The site addressed on SdhE, an FAD assembly factor from Pseudomonadota, poses a mixed chemical problem: a tryptophan lies among arginines and lysines, with acidic side chains and a stretch of loop backbone nearby. A binder has to accommodate nonpolar surface, charge and hydrogen-bonding groups within a small area.

Target sequence: METSAMAPDKELIDERALSKLKWRCRRGLLENDIFIERFFRRFESNLTVGQGQGLSALMELSDKDLLDLHLERKSLAQVIAGAQVSVDLDRDDVREVLCMLKKPLER

Starting minibinder, 70 residues: SLRRLRRSLRRAFREAARRPGGHPRDAARAVARLFGLSEAAVSEVQDLGYDVAVGDPELVRRAMRVPQAI

In silico complex, binder last:
């Protein structure tokens, strides 16, 4: 039952870490903040440490690049090719979280 | 200089929390600009803002509200 304890990135994020993550993810561009608020509303009770890390990496993007990802104006590959960020975004945890961010509310 | 940064962050987030639509990143950007830091530093300043705000839960709650856009 608890056999995945040796994979800490699959453990659920604790309340304090979730609170700090939400603070970190406040962008100041309303459209981005709406996507991010919906993400937390839908997923926060089951958010893993690894998912939090993927989200934190995405938050290093500019507001413009992040919005382009949210609105599907650019793919992640296109943003990675053009972005000047110090963090590696070519990761499965980043791809997973980006899909969760873009997930429509219905259907 | 770190003490001055922390005081500026505390002041900025208190002011942001009092305004409708106040926002941690806007406060962080204002503080970064005051200290002559570039846009690249805003995320780190925002993180420091959490450490400053953690002792005041009402400040955190107010600063985390998404403004009503419509």
């Amino acid at each position: 039952m608890e056999t995945s304890a040796m994979a800490p990135d699959k453990e659920l994020i604790d309340e304090r870490a979730l609170s700090k993550l939400k603070w970190r993810c406040r962008r100041g561009l309303l459209e981005n903040d709406i996507f991010i608020e919906r993400f937390f509303r839908r997923f926060e009770s089951n958010l893993t440490v690894g998912q939090g890390q993927g989200l934190s990496a995405l938050m290093e993007l500019s507001d413009k690049d992040l919005l382009d990802l949210h609105l599907e104006r650019k793919s992640l590959a296109q943003v990675i090719a053009g972005a000047q960020v110090s963090v590696d975004l070519d990761r499965d945890d980043v791809r997973e979280v980006l899909c969760m961010l873009k997930k429509p509310l219905e259907r | 200089s770190l003490r001055r940064l922390r005081r500026s962050l505390r002041r900025a987030f208190r002011e942001a929390a009092r305004r409708p639509g106040g926002h941690p990143r806007d406060a962080a950007r204002a503080v970064a600009r005051l200290f002559g830091l570039s846009e690249a530093a805003v995320s780190e300043v925002q993180d420091l803002g959490y450490d400053v705000a953690v002792g005041d839960p009402e400040l955190v709650r107010r600063a985390m509200r998404v403004p009503q856009a419509i």

All structures and changes in binding described here come from computational modelling, and none is measured. Each round mutates the parent, meaning the best design so far. Residues of SdhE are marked "target", and all others belong to the binder.

Round 1 makes S43→Y + Y50→E + V66→Q, and the predicted outcome is a large loss of affinity. In the parent, Y50 on helix 3 hydrogen-bonds to target S19 and lies against target S19, K20 and W23. S43 grazes the site, and loop residue V66 meets target E37. The variant cannot be placed reliably. Loss of the ring at position 50 is a plausible cause, although the three mutations are not separated.

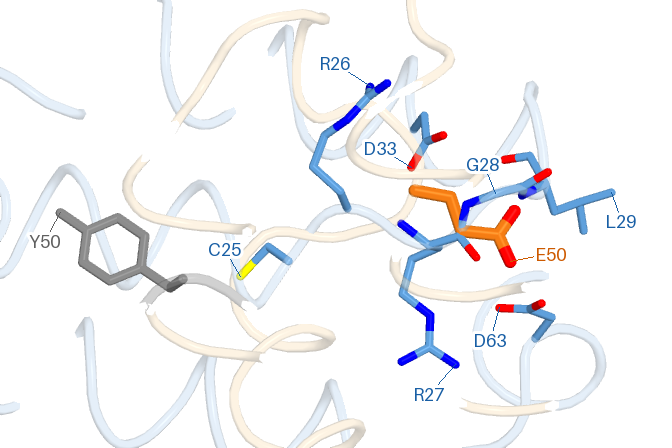
Y50→E is overlaid on the parent's pose, with the old side chain gray, the new one orange and target residues, including R26, R27 and D33, blue. Only one of the repeated predictions is pictured each time, with dashes for its possible hydrogen bonds; the description keeps to bonds found in a majority of the models.

Round 2 assesses S43→D + D47→N + A53→V, whose modelled binding is much weaker than the parent's. All three lie on helix 3, where D47 forms a salt bridge with target R24 and A53 touches target W23. No dependable complex emerges. Asparagine removes the bridging charge and valine may crowd the tryptophan, but neither can be blamed individually.

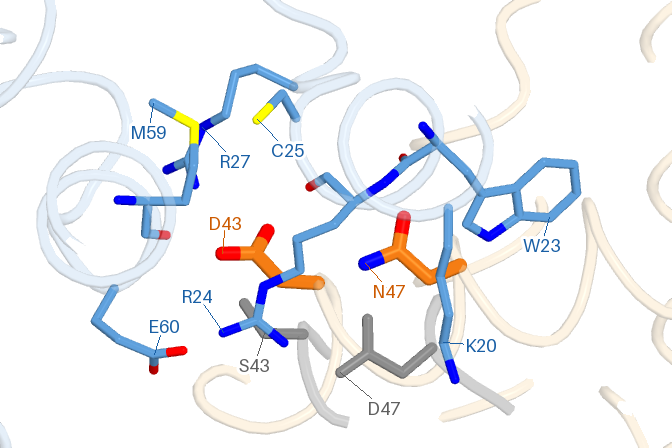
D47→N and S43→D are overlaid on the parent's pose near target K20, W23, R24 and E60.

Given D47→E + V66→I + P67→Y in round 3, the model expects greatly diminished binding. Two mutations are conservative, keeping an acid where the parent meets target R24 and a branched hydrocarbon where it meets target E37. The third replaces a loop proline that skims target R26 and L30. With the binding geometry unresolved, a longer acid and a disturbed loop are both possible causes.

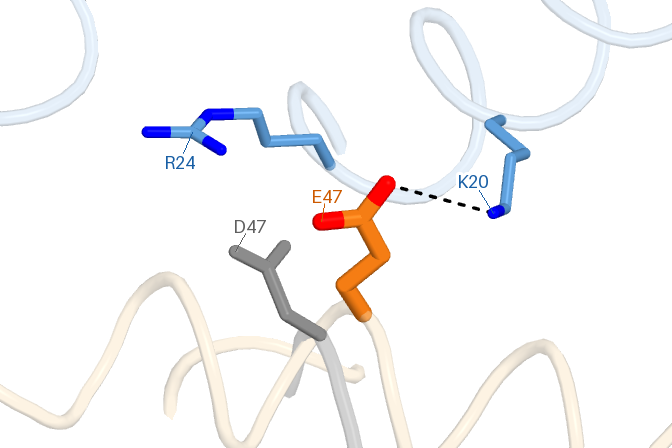
D47→E is shown with target K20 and R24.

For the R65→K variant of round 4, predicted affinity declines. Loop residue R65 hydrogen-bonds through its backbone to target R26, and the variant has no trustworthy placement. Lysine retains both that backbone and the positive charge, so the contacts do not explain the loss.

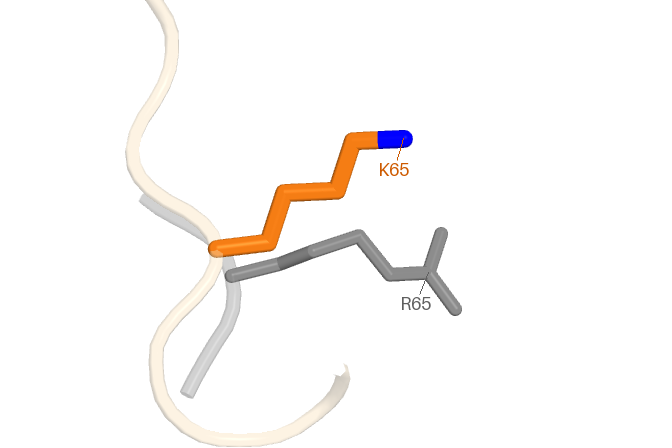
R65→K is shown with no target residue close enough to draw.

Round 5 makes R65→F, with essentially no change in predicted affinity. Phenylalanine rests against target W23 instead of bonding to target R26. Elsewhere, H23 loses its hydrogen bonds to target R26 and D33, and Q46 its bond to the backbone of target R26. New packing may offset these polar losses, and the parent is retained.

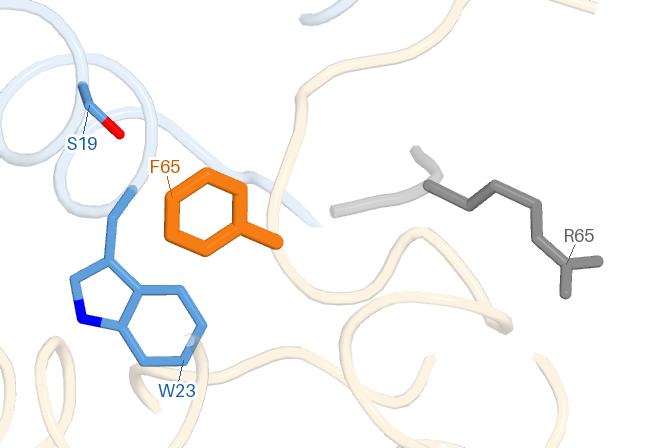
R65→F is shown with target S19 and W23, the parent overlaid on the new pose.

Round 6 assesses V60→F, whose computed binding is much stronger than the parent's. Valine at this helix 4 position has no persistent contact with the target, whereas phenylalanine reaches target W23. The larger ring probably extends the nonpolar enclosure that F13, P24, Y50, A53, A63 and M64 form around the indole. The mutation is carried forward.

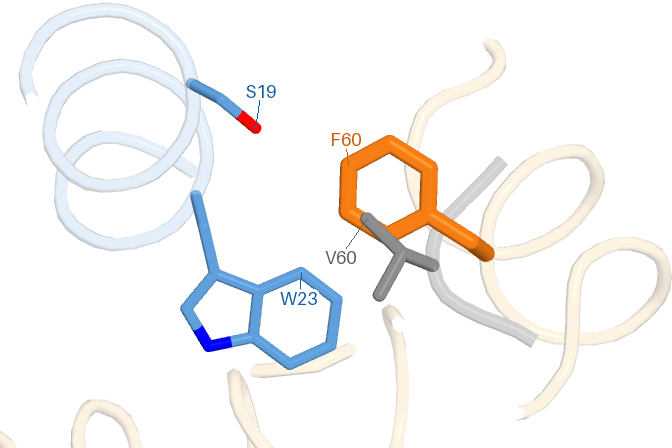
V60→F is shown with target S19 and W23.

Given A63→V in round 7, the model expects diminished binding. Either residue at this helix 4 position touches target W23 and makes a backbone hydrogen bond to target R26. Meanwhile, H23 trades its bond to target D33 for one to the backbone of target R27. The added bulk may nudge the interface in this parent, and the mutation is not kept.

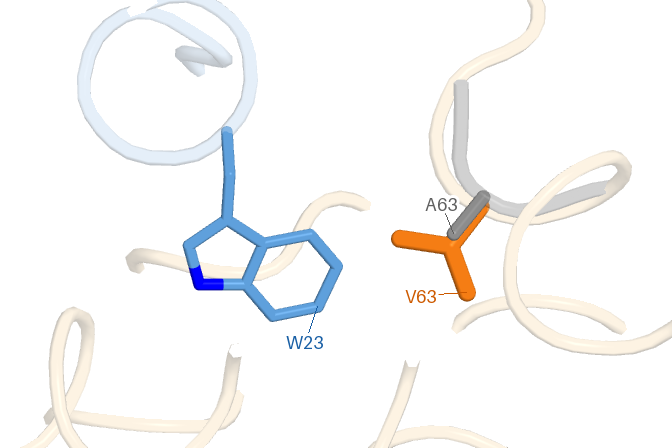
A63→V is shown with target W23.

For the P67→L variant of round 8, predicted affinity falls sharply. In the current parent, P67 rests on target L30, while the variant cannot be positioned with confidence. Since leucine is also nonpolar, the loss suggests that proline's compact shape or its restraint of the loop matters.

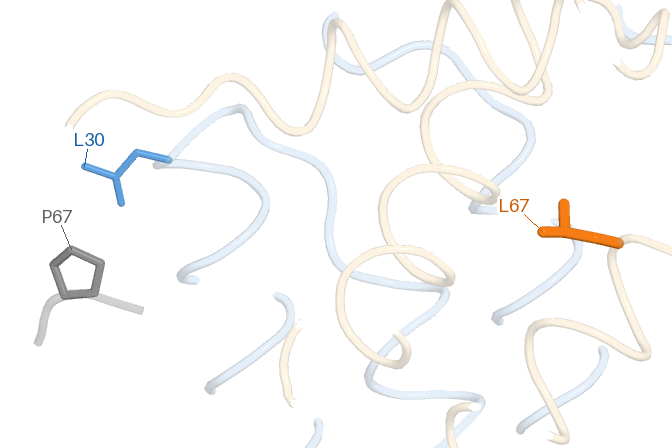
P67→L is overlaid on the parent's pose beside target L30.

Round 9 makes Y50→T, and the predicted outcome is a large loss of affinity. No reliable complex is obtained. Threonine keeps a hydroxyl but is too short to cover target S19, K20 and W23 as tyrosine does, and it is less suited to a helix. This single mutation points to the broad aromatic surface as the likely requirement.

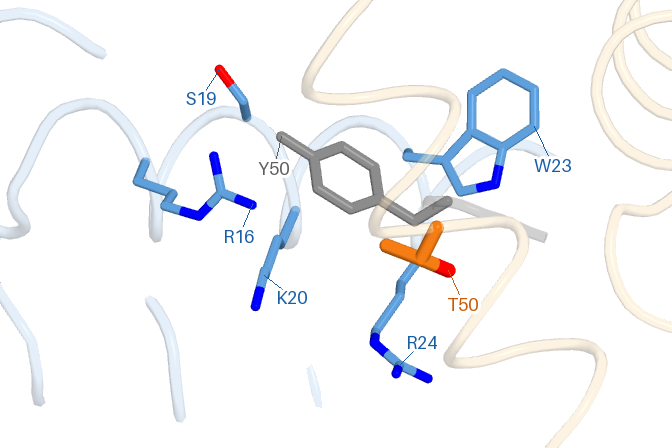
Y50→T is shown with target R16, S19, K20, W23 and R24.

Round 10 assesses H23→R + Q46→D + M64→R, whose modelled binding is much weaker than the parent's. Loop residue H23 originally nestles against target R26, R27 and G28, Q46 bonds to the target backbone, and M64 covers target K22, W23 and R26. In the variant the binder shifts, with R23 close to target R27 and R64 close to target K22. Salt bridges form from D46 to target R24 and from R25 to target E60, but like-charge repulsion and lost packing apparently outweigh them.

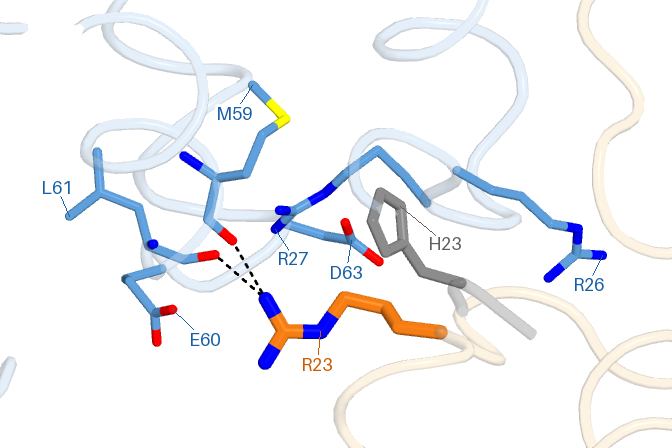
H23→R is shown with target R26, R27, M59 and L61, the parent overlaid on the new pose.

Given I70→Q in round 11, the model expects improved binding. Neither side chain at the C terminus makes a lasting contact with the target, so the contacts offer no explanation. A polar residue may simply suit an exposed tail better. The mutation joins V60→F in the parent.

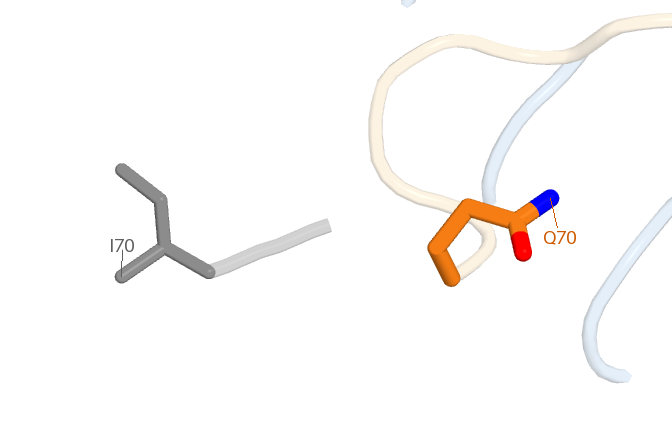
I70→Q is shown with the parent overlaid on the new pose and no target residue in range.

For the A53→F variant of round 12, computed affinity declines. Phenylalanine touches target W23 as alanine does, but F13 and A63 both lose contact with that residue, while D47 gains packing against target R24. A large ring here seems to displace its neighbours from the indole.

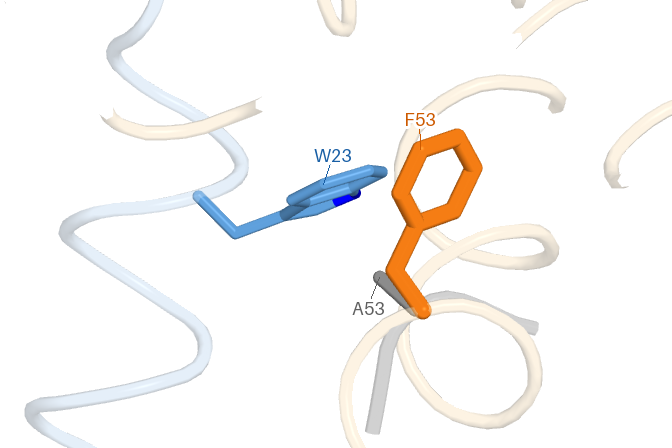
A53→F is shown with target W23.

Round 13 makes A63→V again, now in the parent carrying Q70, and the predicted outcome is a large loss of affinity. Position 63 keeps its contacts with target W23 and R26. V66 gains contact with target R26, while H23 loses its hydrogen bond to the backbone of target G28. As in round 7, the cost may be indirect, though these small changes hardly account for its size.

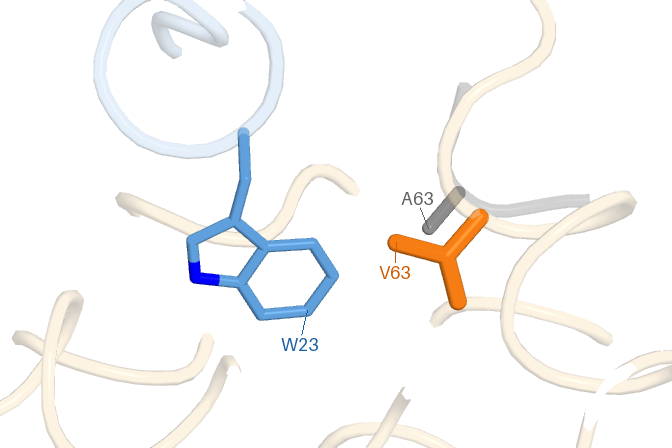
A63→V is shown beside target W23.

Round 14 assesses G49→I + A63→Q + V66→R, whose modelled binding is much weaker than the parent's. I49 on helix 3 gains packing against target W23, but Q63 gives up target W23 and R26, and R66 gives up target D33, I34 and E37. The binder moves, and H23 parts from target R26 and D33. New contacts along helix 3 seem insufficient to repay these losses.

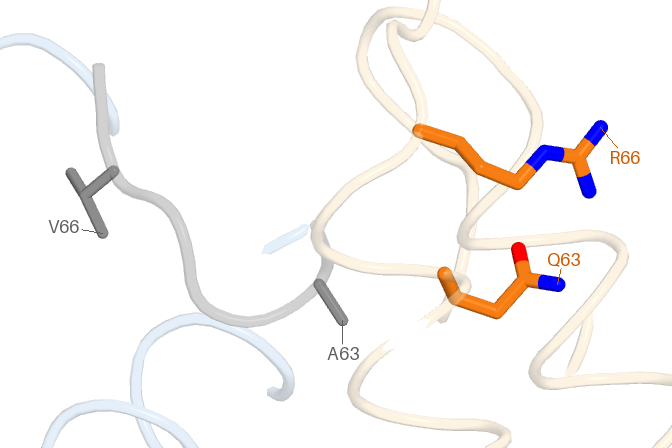
V66→R and A63→Q are shown with the parent overlaid on the new pose and no target residue in range.

Given F13→L + Y50→F + A63→V in round 15, the model expects improved binding. L13 on helix 1 and V63 both stay against target W23. F50 lacks the hydrogen bond to target S19 but keeps tyrosine's packing and extends it to target R16. R25 on helix 2 exchanges its proximity to the like-charged target R27 for a salt bridge with target E60, to which S43 also bonds. D47 gains contact with target K20, while H23 loses hydrogen bonds to target R26 and D33. The smaller leucine might leave room for a valine that is unfavorable alone, but no single mutation can be credited. All three are carried forward.

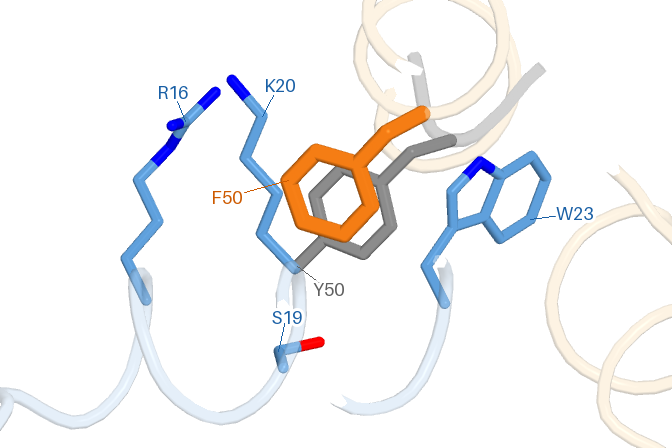
Y50→F is shown with target R16, S19, K20 and W23.

For the G21→L + R25→Y + D51→Q variant of round 16, predicted affinity drops steeply. Loop residue L21 reaches target L30, but the salt bridges from R25 to target E60 and from D51 to target R16 disappear, as does the bond from S43 to target E60. D47 gains a bridge to target K20. The lost charge pairs are a likely cause, although replacing the glycine may also contribute.

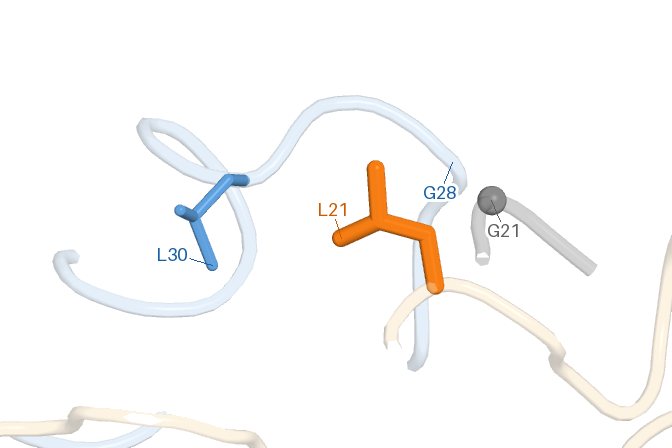
G21→L is shown with target G28 and L30.

Round 17 makes D47→Y + F50→R + R65→E, and the predicted outcome is a large loss of affinity. The mutations remove the acid paired with target R24 and put a positive charge where the ring meets target R16 and K20. R65 only brushes target R26 in this parent. The variant has no credible placement, so a charge mismatch with the basic target helix remains an inference.

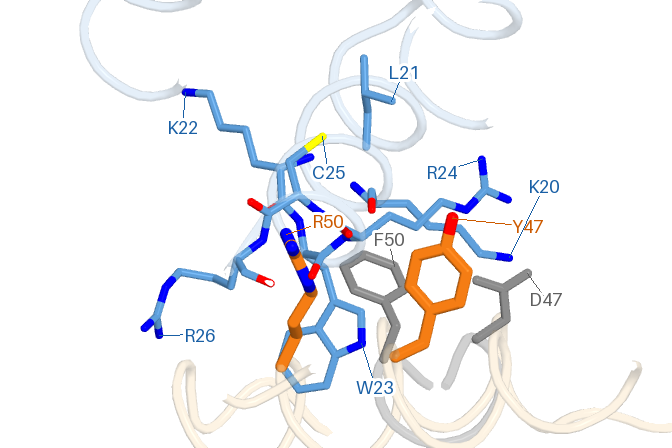
F50→R and D47→Y are overlaid on the parent's pose near target K20, K22, W23 and R24.

Round 18 assesses G21→Y, whose computed binding is much weaker than the parent's. Glycine lies at the fringe of target R27 and G28, and tyrosine finds no stable partner. H23 and Q46 gain bonds to the target backbone, but R25 again approaches target R27, L13 leaves target W23 and F50 leaves target R16. Glycine may permit a loop conformation that larger residues disfavor, which would also fit round 16.

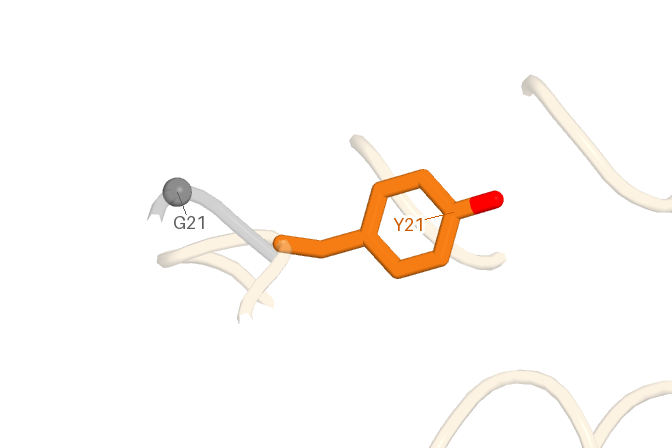
G21→Y is shown with the parent overlaid on the new pose and no target residue in range.

The best design overall is that of round 15, carrying F13→L + Y50→F + V60→F + A63→V + I70→Q. Its interface is modelled with confidence, and its predicted binding is much stronger than that of the starting design.

Final sequence: SLRRLRRSLRRALREAARRPGGHPRDAARAVARLFGLSEAAVSEVQDLGFDVAVGDPELFRRVMRVPQAQ

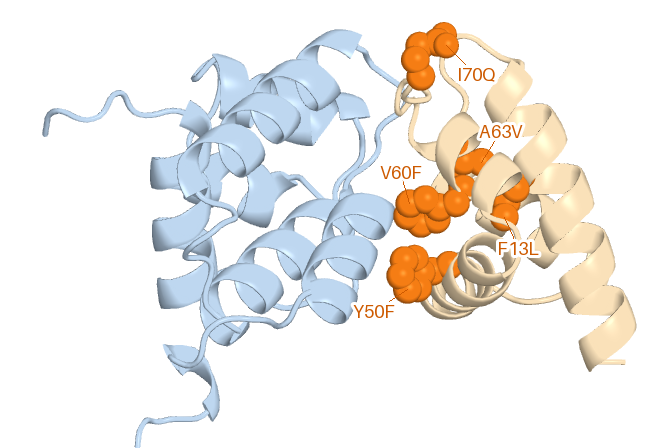
The whole final complex is shown with the target pale blue, the binder pale orange and the side chains that differ from the start as orange spheres.

The predictions favor, above all, a fitted nonpolar enclosure for target W23, built from L13, P24, F50, A53, F60, V63 and M64. Phenylalanine at position 60 gives the clearest single predicted gain. Position 50 is best served by an aromatic ring, whose hydroxyl appears dispensable, and position 53 by a small side chain. At position 63, valine is favored only in the company of L13 and F50, and alanine otherwise fares better. The backbones of Q46 and V63 add hydrogen bonds to target W23 and R26, respectively, while H23 lies along the target loop.

Around this core, the predictions favor complementary polar groups: acids at positions 47 and 51 for target R24 and R16, and R25 with S43 for target E60, although these positions are varied only in combinations. They also favor glycine at 21, proline at 67 and glutamine over isoleucine at 70. They disfavor bulk that displaces other residues from the tryptophan, large replacements for the loop glycine or proline, and combinations that remove salt bridges or set positive charges beside the target's arginines and lysines.